# Designing a nanobody against pre-mRNA-processing factor 6

The target is fungal pre-mRNA-processing factor 6: MFGDAVRHLPQSVKIWLKAVSLETENKAKKKVLRRALEFIPNSVKLWRAAVNLEENPEDAKVLLSRAVELVPLSVDLWLALARLETYENAQKVLNKARVACLIS

The starting nanobody, numbered sequentially along its chain like the target: QVQLVESGGGLVQAGGSLRLSCAASRSVSRFNYMGWYRQAPGKQRELVADISTFFSPDYADSVKGRFTIARDNAKNTAYLQMNSLKPEDTAVYYCNAFSPRSGGEDLWGQGTQVTVSS

Structure prediction before any mutation:
């Protein structure tokens, strides 16, 4: 069983990702990934899988901020975070522009 | 109710090319994630390539430089361009996609056979 496999091989990213793929619901996938990251907090692949399950950009940004603290040499994680920061900065600029137009 | 439908598989000689496509059987919300997996007889299913809203494409080492994944967000469709095919690429190829908005369940296709003859 895959539950037994992760108990015996808790440092195998491949085994954890297989366990995630067997869950049919995103909520269950998130639980498995949270556990996997307790064992392997420096795995870019596990962080990517976790971020990909987030619908809300703010939740994805929280995860990515933690990920770059634990895997600071990963270009993939930094680029994903930068994309989200740029999106939010653009939205903040547009909101400020809207307010400025209304005041004038 | 919603199923993924793969197409583009078949028989090809080594060194040849195939392009796989994957789309939902009906219109659904945009997927956050789309990926291609493959399973050869007697082997475990393995990830070949994936792409998502947050990350650039990623590839299995065995296909890097030969395969390219792309998606068309307007059509909610993923493509796998497979070049320089080798007999070891012979497998059933499965599409996987999911979105939190679709009830949190991931979707799988029935698979498409790719056979590479020497």
């Amino acid at each position: 069983m895959f539950g037994d496999a992760v108990r015996h091989l808790p440092q195998s990213v491949k085994i954890w990702l297989k366990a995630v793929s067997l869950e049919t619901e995103n909520k269950a996938k998130k639980k498995v990934l949270r556990r996997a990251l307790e064992f392997i907090p420096n795995s870019v692949k596990l962080w990517r899988a976790a971020v990909n399950l987030e619908e809300n950009p703010e939740d994805a940004k929280v995860l990515l901020s933690r990920a770059v603290e634990l895997v600071p040499l990963s270009v993939d994680l930094w680029l994903a975070l930068a994309r989200l920061e740029t999106y939010e900065n653009a939205q903040k600029v547009l909101n400020k522009a809207r307010v400025a137009c209304l005041i004038s | 109710q919603v199923q993924l439908v793969e197409s583009g598989g078949g028989l090809v000689q080594a060194g040849g090319s195939l392009r796989l496509s994957c789309a939902a059987s009906r219109s659904v919300s945009r997927f956050n994630y789309m990926g291609w997996y493959r399973q050869a007889p007697g082997k475990q299913r393995e990830l070949v390539a994936d792409i998502s809203t947050f990350f650039s494409p990623d590839y299995a080492d065995s296909v890097k430089g030969r395969f390219t994944i792309a998606r068309d967000n307007a059509k909610n469709t993923a493509y796998l361009q497979m070049n320089s095919l080798k007999p070891e690429d012979t497998a059933v190829y499965y599409c996987n996609a999911f979105s939190p908005r679709s009830g949190g369940e991931d979707l799988w296709g029935q698979g498409t056979q790719v056979t590479v003859s020497s």

All structures and binding outcomes here come from computation, not measurement.

## S52L/P100N/E105K

Each round modifies the incumbent, the best design so far, and only an improvement replaces it. The binder's Ser52, in CDR2, hydrogen-bonds to target Asn52. In CDR3, Pro100 rests on target Glu55 and Glu105 grazes target Thr24. Does S52L/P100N/E105K make the association less stable?

Yes, it is predicted to be far less stable, with no reliable pose. Leucine cannot make serine's hydrogen bond, but any of the replacements could be responsible.

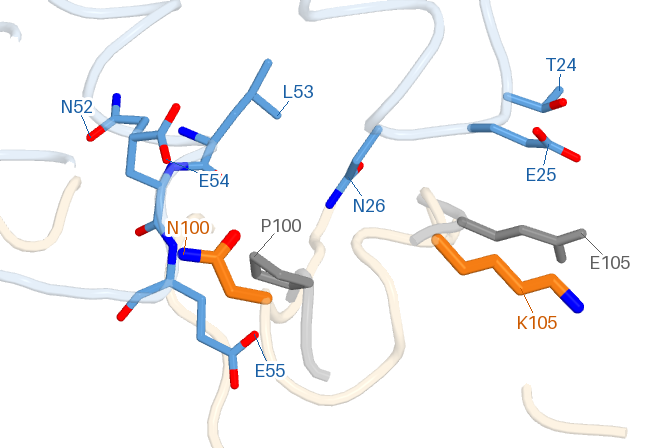
P100N and E105K on the incumbent's pose near target Thr24 and Glu55, with old side chains gray, new ones orange and target residues blue. These views use one predicted model apiece and draw its polar contacts as dashes; the text counts only contacts that most of the models share.

## F55P/P57A/F98A

The binder's Phe55, in CDR2, lies against the target's helical residues Arg48, Val51, Asn52, Leu64, Leu77 and Ala80. Pro57 brushes target Arg48, and Phe98 in CDR3 meets target Leu53. What happens to binding with F55P/P57A/F98A?

Predicted binding drops sharply, and no convincing complex emerges. Removing both aromatic rings probably costs much buried surface, though the effects cannot be separated.

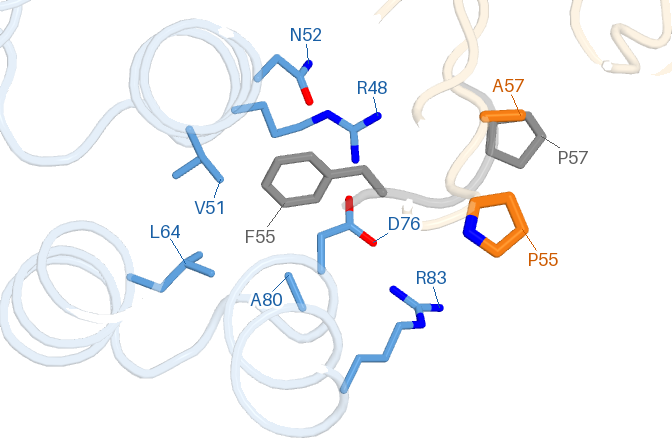
F55P and P57A on the incumbent's pose, near target Arg48, Val51 and Leu64.

## D50W

The binder's Asp50, in CDR2, forms a salt bridge with target Arg48. Weaker or stronger with D50W?

Weaker, the prediction says, and the pose is uncertain. Tryptophan is bulky and uncharged, so it likely cannot stand in for the carboxylate beside arginine.

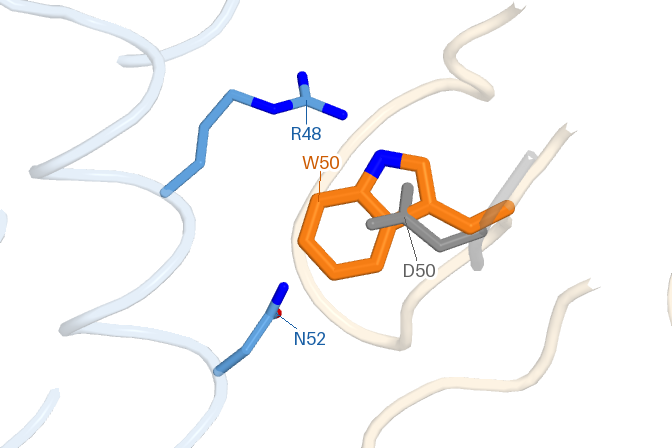
D50W beside target Arg48 and Asn52.

## S52H/F55E/P57N

The binder's Ser52 bonds to target Asn52, Phe55 covers the patch around target Val51 and Leu64, and Pro57 skims target Arg48. Would S52H/F55E/P57N hurt the grip?

Yes, the modelled grip weakens greatly, leaving no trustworthy pose. A charge on that largely nonpolar patch is a plausible cause, though it is not isolated.

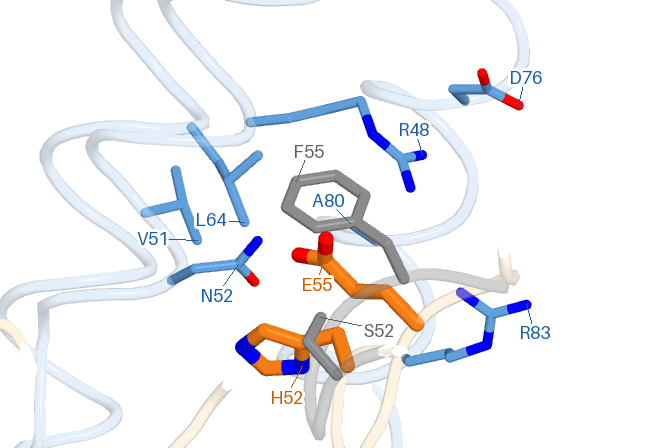
F55E and S52H on the incumbent's pose, near target Arg48, Asn52 and Leu64.

## F54E

The binder's Phe54, in CDR2, contacts target Val51, Asn52, Ala60 and Leu84, while its backbone hydrogen-bonds to target Arg83. Does F54E destabilize the association?

Yes, computed stability falls steeply, and no pose is dependable. Glutamate probably pays heavily for shedding water among these mostly hydrophobic neighbors.

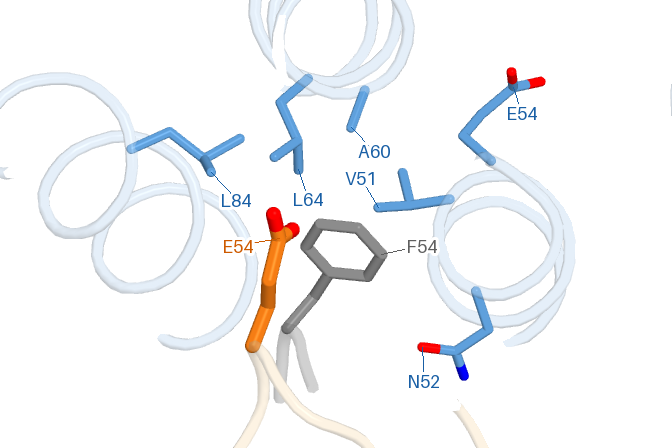
F54E on the incumbent's pose, near target Val51, Ala60 and Leu84.

## F55W

The binder's Phe55 sits between target Val51, Leu64, Leu77 and Ala80. What happens to binding if F55W enlarges the ring?

Binding is expected to decrease greatly, with no credible pose. Aromatic character alone seems insufficient: the site may suit phenylalanine's particular size and shape.

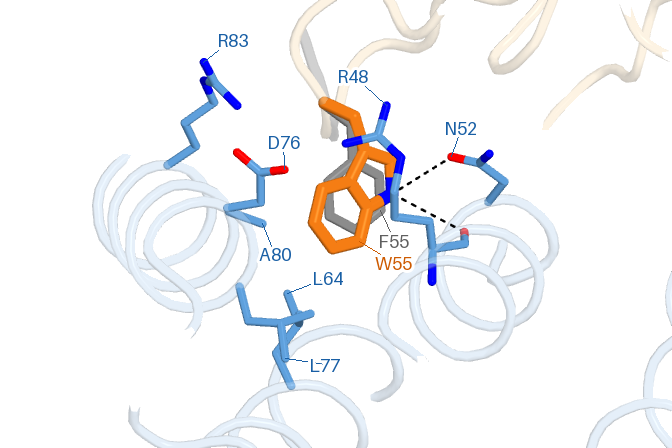
F55W beside target Leu64, Leu77 and Ala80.

## Y33F/S52A/D58N

The binder's Tyr33, in CDR1, grazes target Asn52, to which Ser52 hydrogen-bonds. Asp58 in CDR2 leans on target Arg48. Weaker or stronger with Y33F/S52A/D58N?

Much weaker in the prediction, which finds no settled pose. These modest changes remove two hydroxyls and a negative charge, suggesting that polar groups matter here, without showing which.

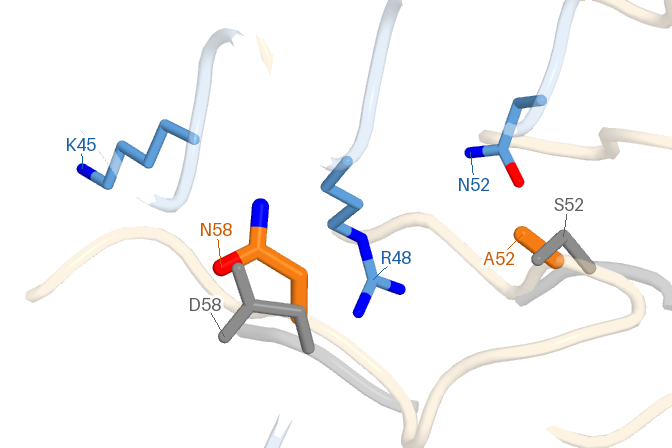
D58N and S52A near target Lys45, Arg48 and Asn52.

## S52E

The binder's Ser52 hydrogen-bonds to target Asn52. Would S52E alone hurt the grip?

Yes, the predicted grip is far weaker, and the placement is unreliable. Leucine, histidine and alanine also fared badly here, though in combinations. The position seems to need a side chain both small and able to hydrogen-bond.

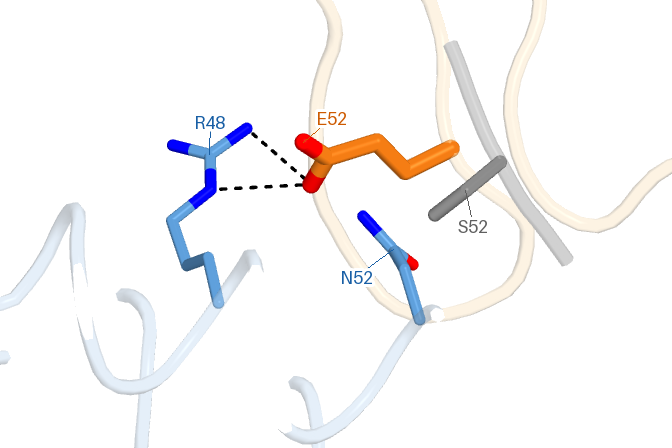
S52E beside target Arg48 and Asn52.

## F55E/G104H/D106N

The binder's Phe55 covers the patch around target Leu64. In CDR3, Gly104 and Asp106 make backbone-to-backbone hydrogen bonds with target Asn26 and Thr24, respectively, and Asp106 forms a salt bridge with target Lys29. Does F55E/G104H/D106N make the association less stable?

Yes, far less stable as modelled, with no clear pose. Two contact regions are disturbed together, so neither can take sole blame.

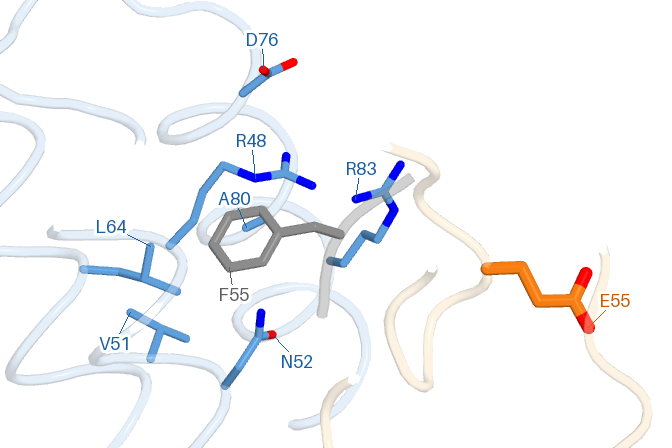
F55E on the incumbent's pose, near target Val51, Leu64 and Ala80.

## G103H

The binder's Gly103, in CDR3, has no lasting contact with the target. What happens to binding with G103H?

Predicted binding increases, and this variant becomes the incumbent. His103 makes no lasting contact either, but the binder's Phe98 now reaches target Asn26. The contacts explain little; replacing a flexible glycine may steady the loop.

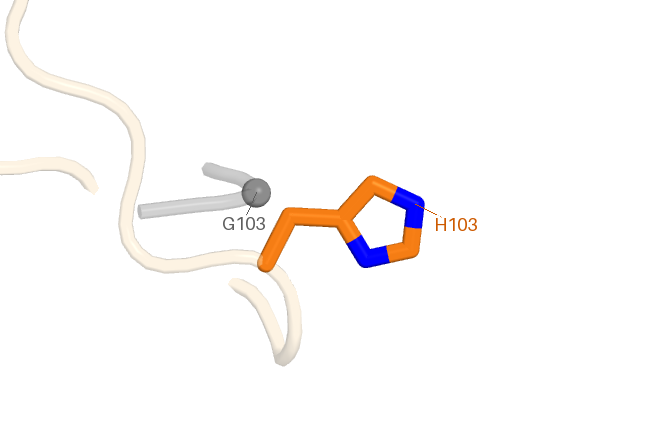
G103H, with no target residue close enough to draw.

## F54L/P100T/S102L

The binder's Phe54 contacts target Val51, Asn52, Ala60, Arg83 and Leu84. In CDR3, Pro100 now only grazes target Glu55, and Ser102 has no steady partner. Weaker or stronger with F54L/P100T/S102L?

Stronger by prediction, so these replacements join G103H in the incumbent. Leu54 keeps the backbone bond to target Arg83 and the contact with Leu84. Thr100 lies against target Leu53, Glu54 and Glu55, hydrogen-bonding to the last. Leu102 rests on target Lys27, and their backbones hydrogen-bond.

In CDR1, Arg30 gains target Glu55 and Phe31 gains target Ala60 and Leu84, perhaps using room the smaller leucine leaves. Some contacts disappear, including binder Phe55 with target Leu77 and binder Phe98 with target Asn26. The broader CDR1 and CDR3 contact may outweigh these losses, but no single replacement can be credited.

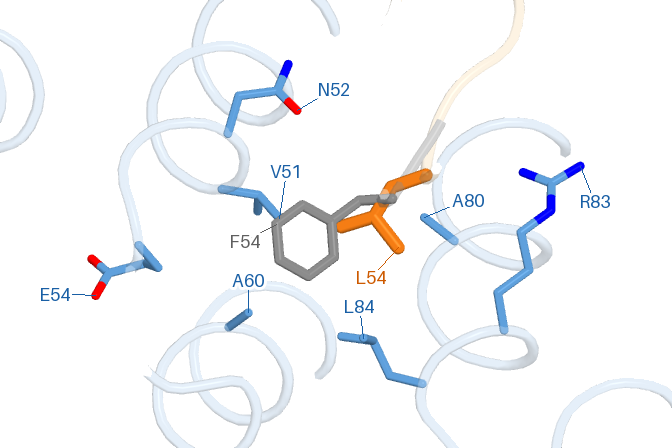
F54L near target Ala60, Arg83 and Leu84.

## F31Y/R101G/L102N

The binder's Phe31 touches target Ala60 and Leu84, Arg101 skims target Asn26 and Glu55, and Leu102 holds target Lys27. Would F31Y/R101G/L102N hurt the grip?

Yes, it is expected to weaken binding. Tyr31 adds target Asn52 and Gly101's backbone bonds to target Glu55, but Asn102 lets go of Lys27. Thr100 also loses target Leu53 and its hydrogen bond to Glu55. A looser CDR3 is a possible explanation.

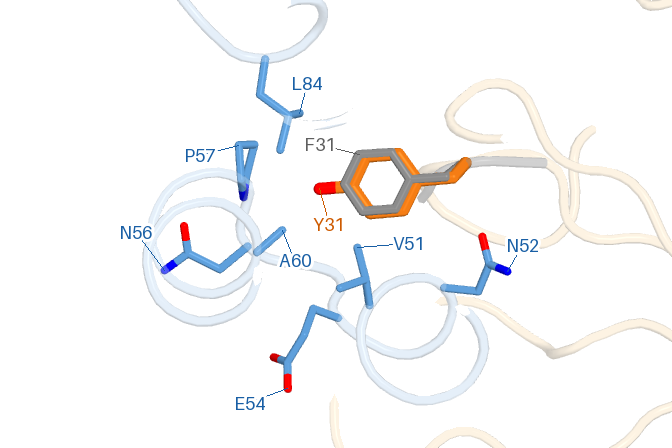
F31Y near target Asn52, Ala60 and Leu84.

## L54F/T100V/L102S

The binder's Leu54 meets target Arg83 and Leu84, Thr100 hydrogen-bonds to target Glu55, and Leu102 lies on target Lys27. Does L54F/T100V/L102S destabilize the association?

Yes, computed stability is much lower. Phe54 recovers its earlier packing, but binder Arg30 and Phe31 lose their gains. Val100 lacks the hydroxyl for bonding to Glu55, and Ser102 has no steady partner. This supports the incumbent's trio as a set, without ranking its members.

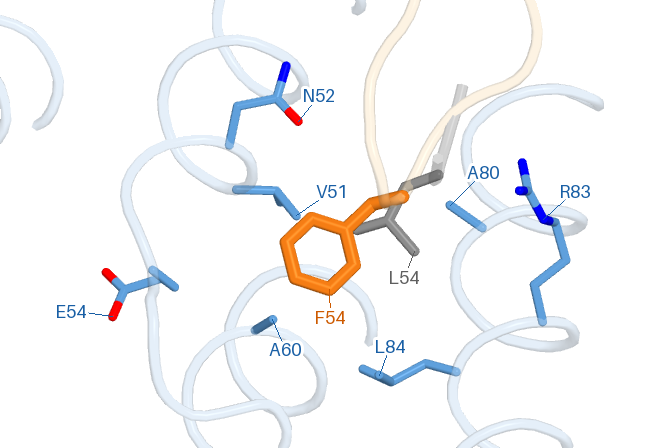
L54F near target Val51, Ala60 and Leu84.

## Y33E

The binder's Tyr33 now rests against target Asn52. What happens to binding with Y33E?

Predicted binding decreases sharply. Glu33 forms salt bridges with target Lys31 and Arg35, but the binder loses those from Asp50 to target Arg48 and Asp58 to target Lys45. Framework Tyr37 also leaves target Ser21. The new charge appears to favor a different, poorer placement.

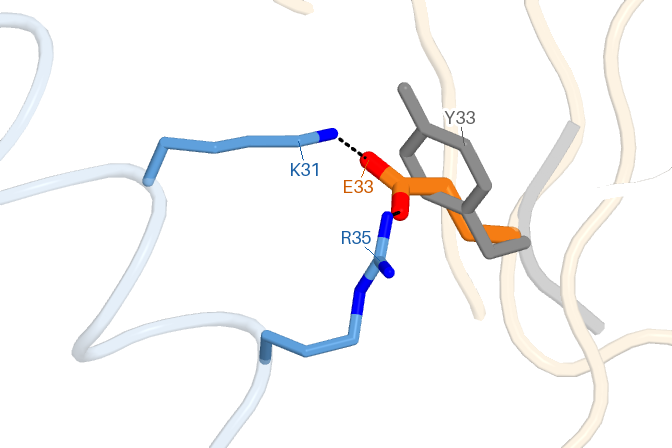
Y33E with target Lys31 and Arg35, the old binder laid onto the new pose.

## G104A

The backbone of the binder's Gly104 hydrogen-bonds to that of target Asn26. Weaker or stronger with G104A?

Far weaker in the model, with no dependable pose. Even a methyl group may crowd this close approach or disfavor a backbone shape that glycine allows, which would also fit the earlier histidine variant.

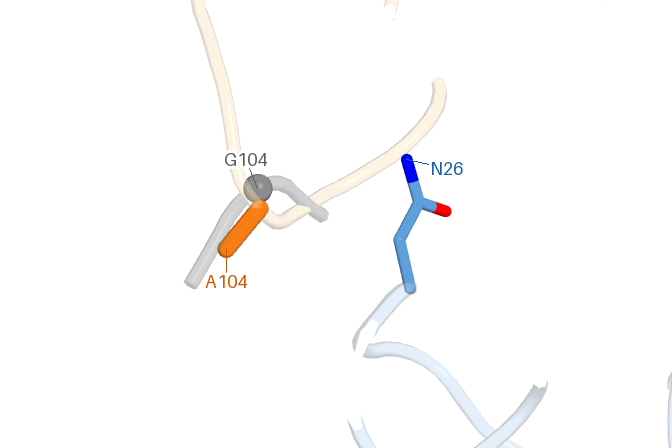
G104A beside target Asn26.

## T100W

The binder's Thr100 fits against target Leu53, Glu54 and Glu55, with a hydrogen bond to Glu55. Would T100W hurt the grip?

Yes, predicted binding weakens greatly. The pose shifts, with Trp100 on target Glu55, Asn56, Pro57 and Leu84. The hydrogen bond vanishes, and binder Arg30 and Phe31 lose contacts, probably displaced by the large ring.

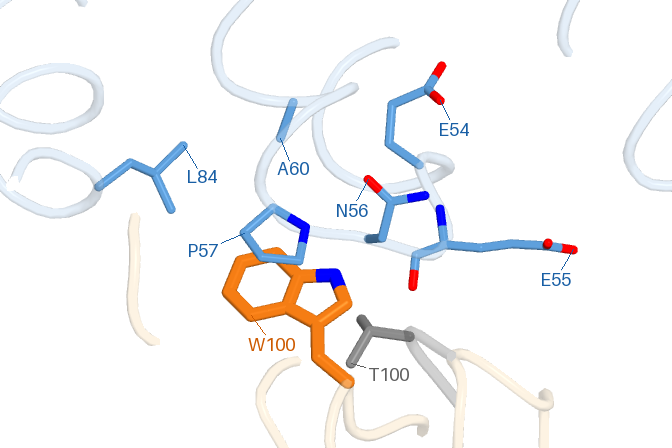
T100W near target Glu55, Pro57 and Leu84, the old binder laid onto the new pose.

## What the predictions favor

The best design carries F54L/P100T/S102L/G103H. It is predicted to bind far better than the start, although its modelled interface is only moderately certain.

Its sequence: QVQLVESGGGLVQAGGSLRLSCAASRSVSRFNYMGWYRQAPGKQRELVADISTLFSPDYADSVKGRFTIARDNAKNTAYLQMNSLKPEDTAVYYCNAFSTRLHGEDLWGQGTQVTVSS

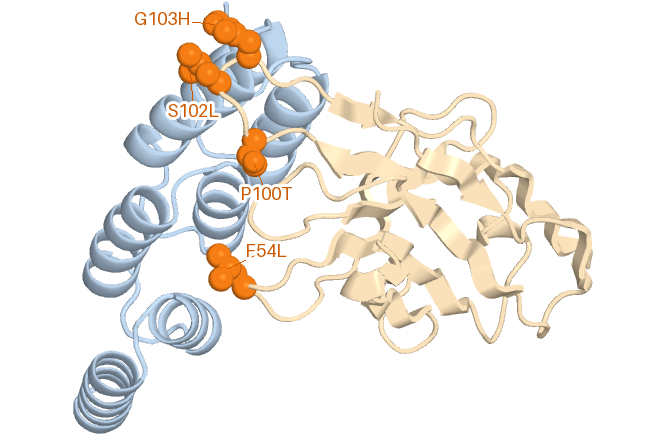
The final complex, with the target pale blue, the binder pale orange and the changed side chains as orange spheres.

On the target's helices, the predictions favor hydrophobic side chains of the appropriate size: binder Phe55 against target Val51, Leu64 and Ala80, and binder Leu54 with Phe31 around target Leu84. Beside them, they favor small, polar Ser52 and uncharged Tyr33 facing target Asn52. The binder's acidic Asp50 and Asp58 pair with target Arg48 and Lys45.

In CDR3, they favor Thr100 at target Glu55 and Leu102 at target Lys27, both tested as part of a set, along with histidine at 103. Gly104 and Asp106 maintain backbone bonds to target Asn26 and Thr24, and Asp106 also pairs with target Lys29.

The predictions argue against glutamate at binder positions 33, 52 and 54, tryptophan at 50, 55 and 100, and even a small side chain at 104.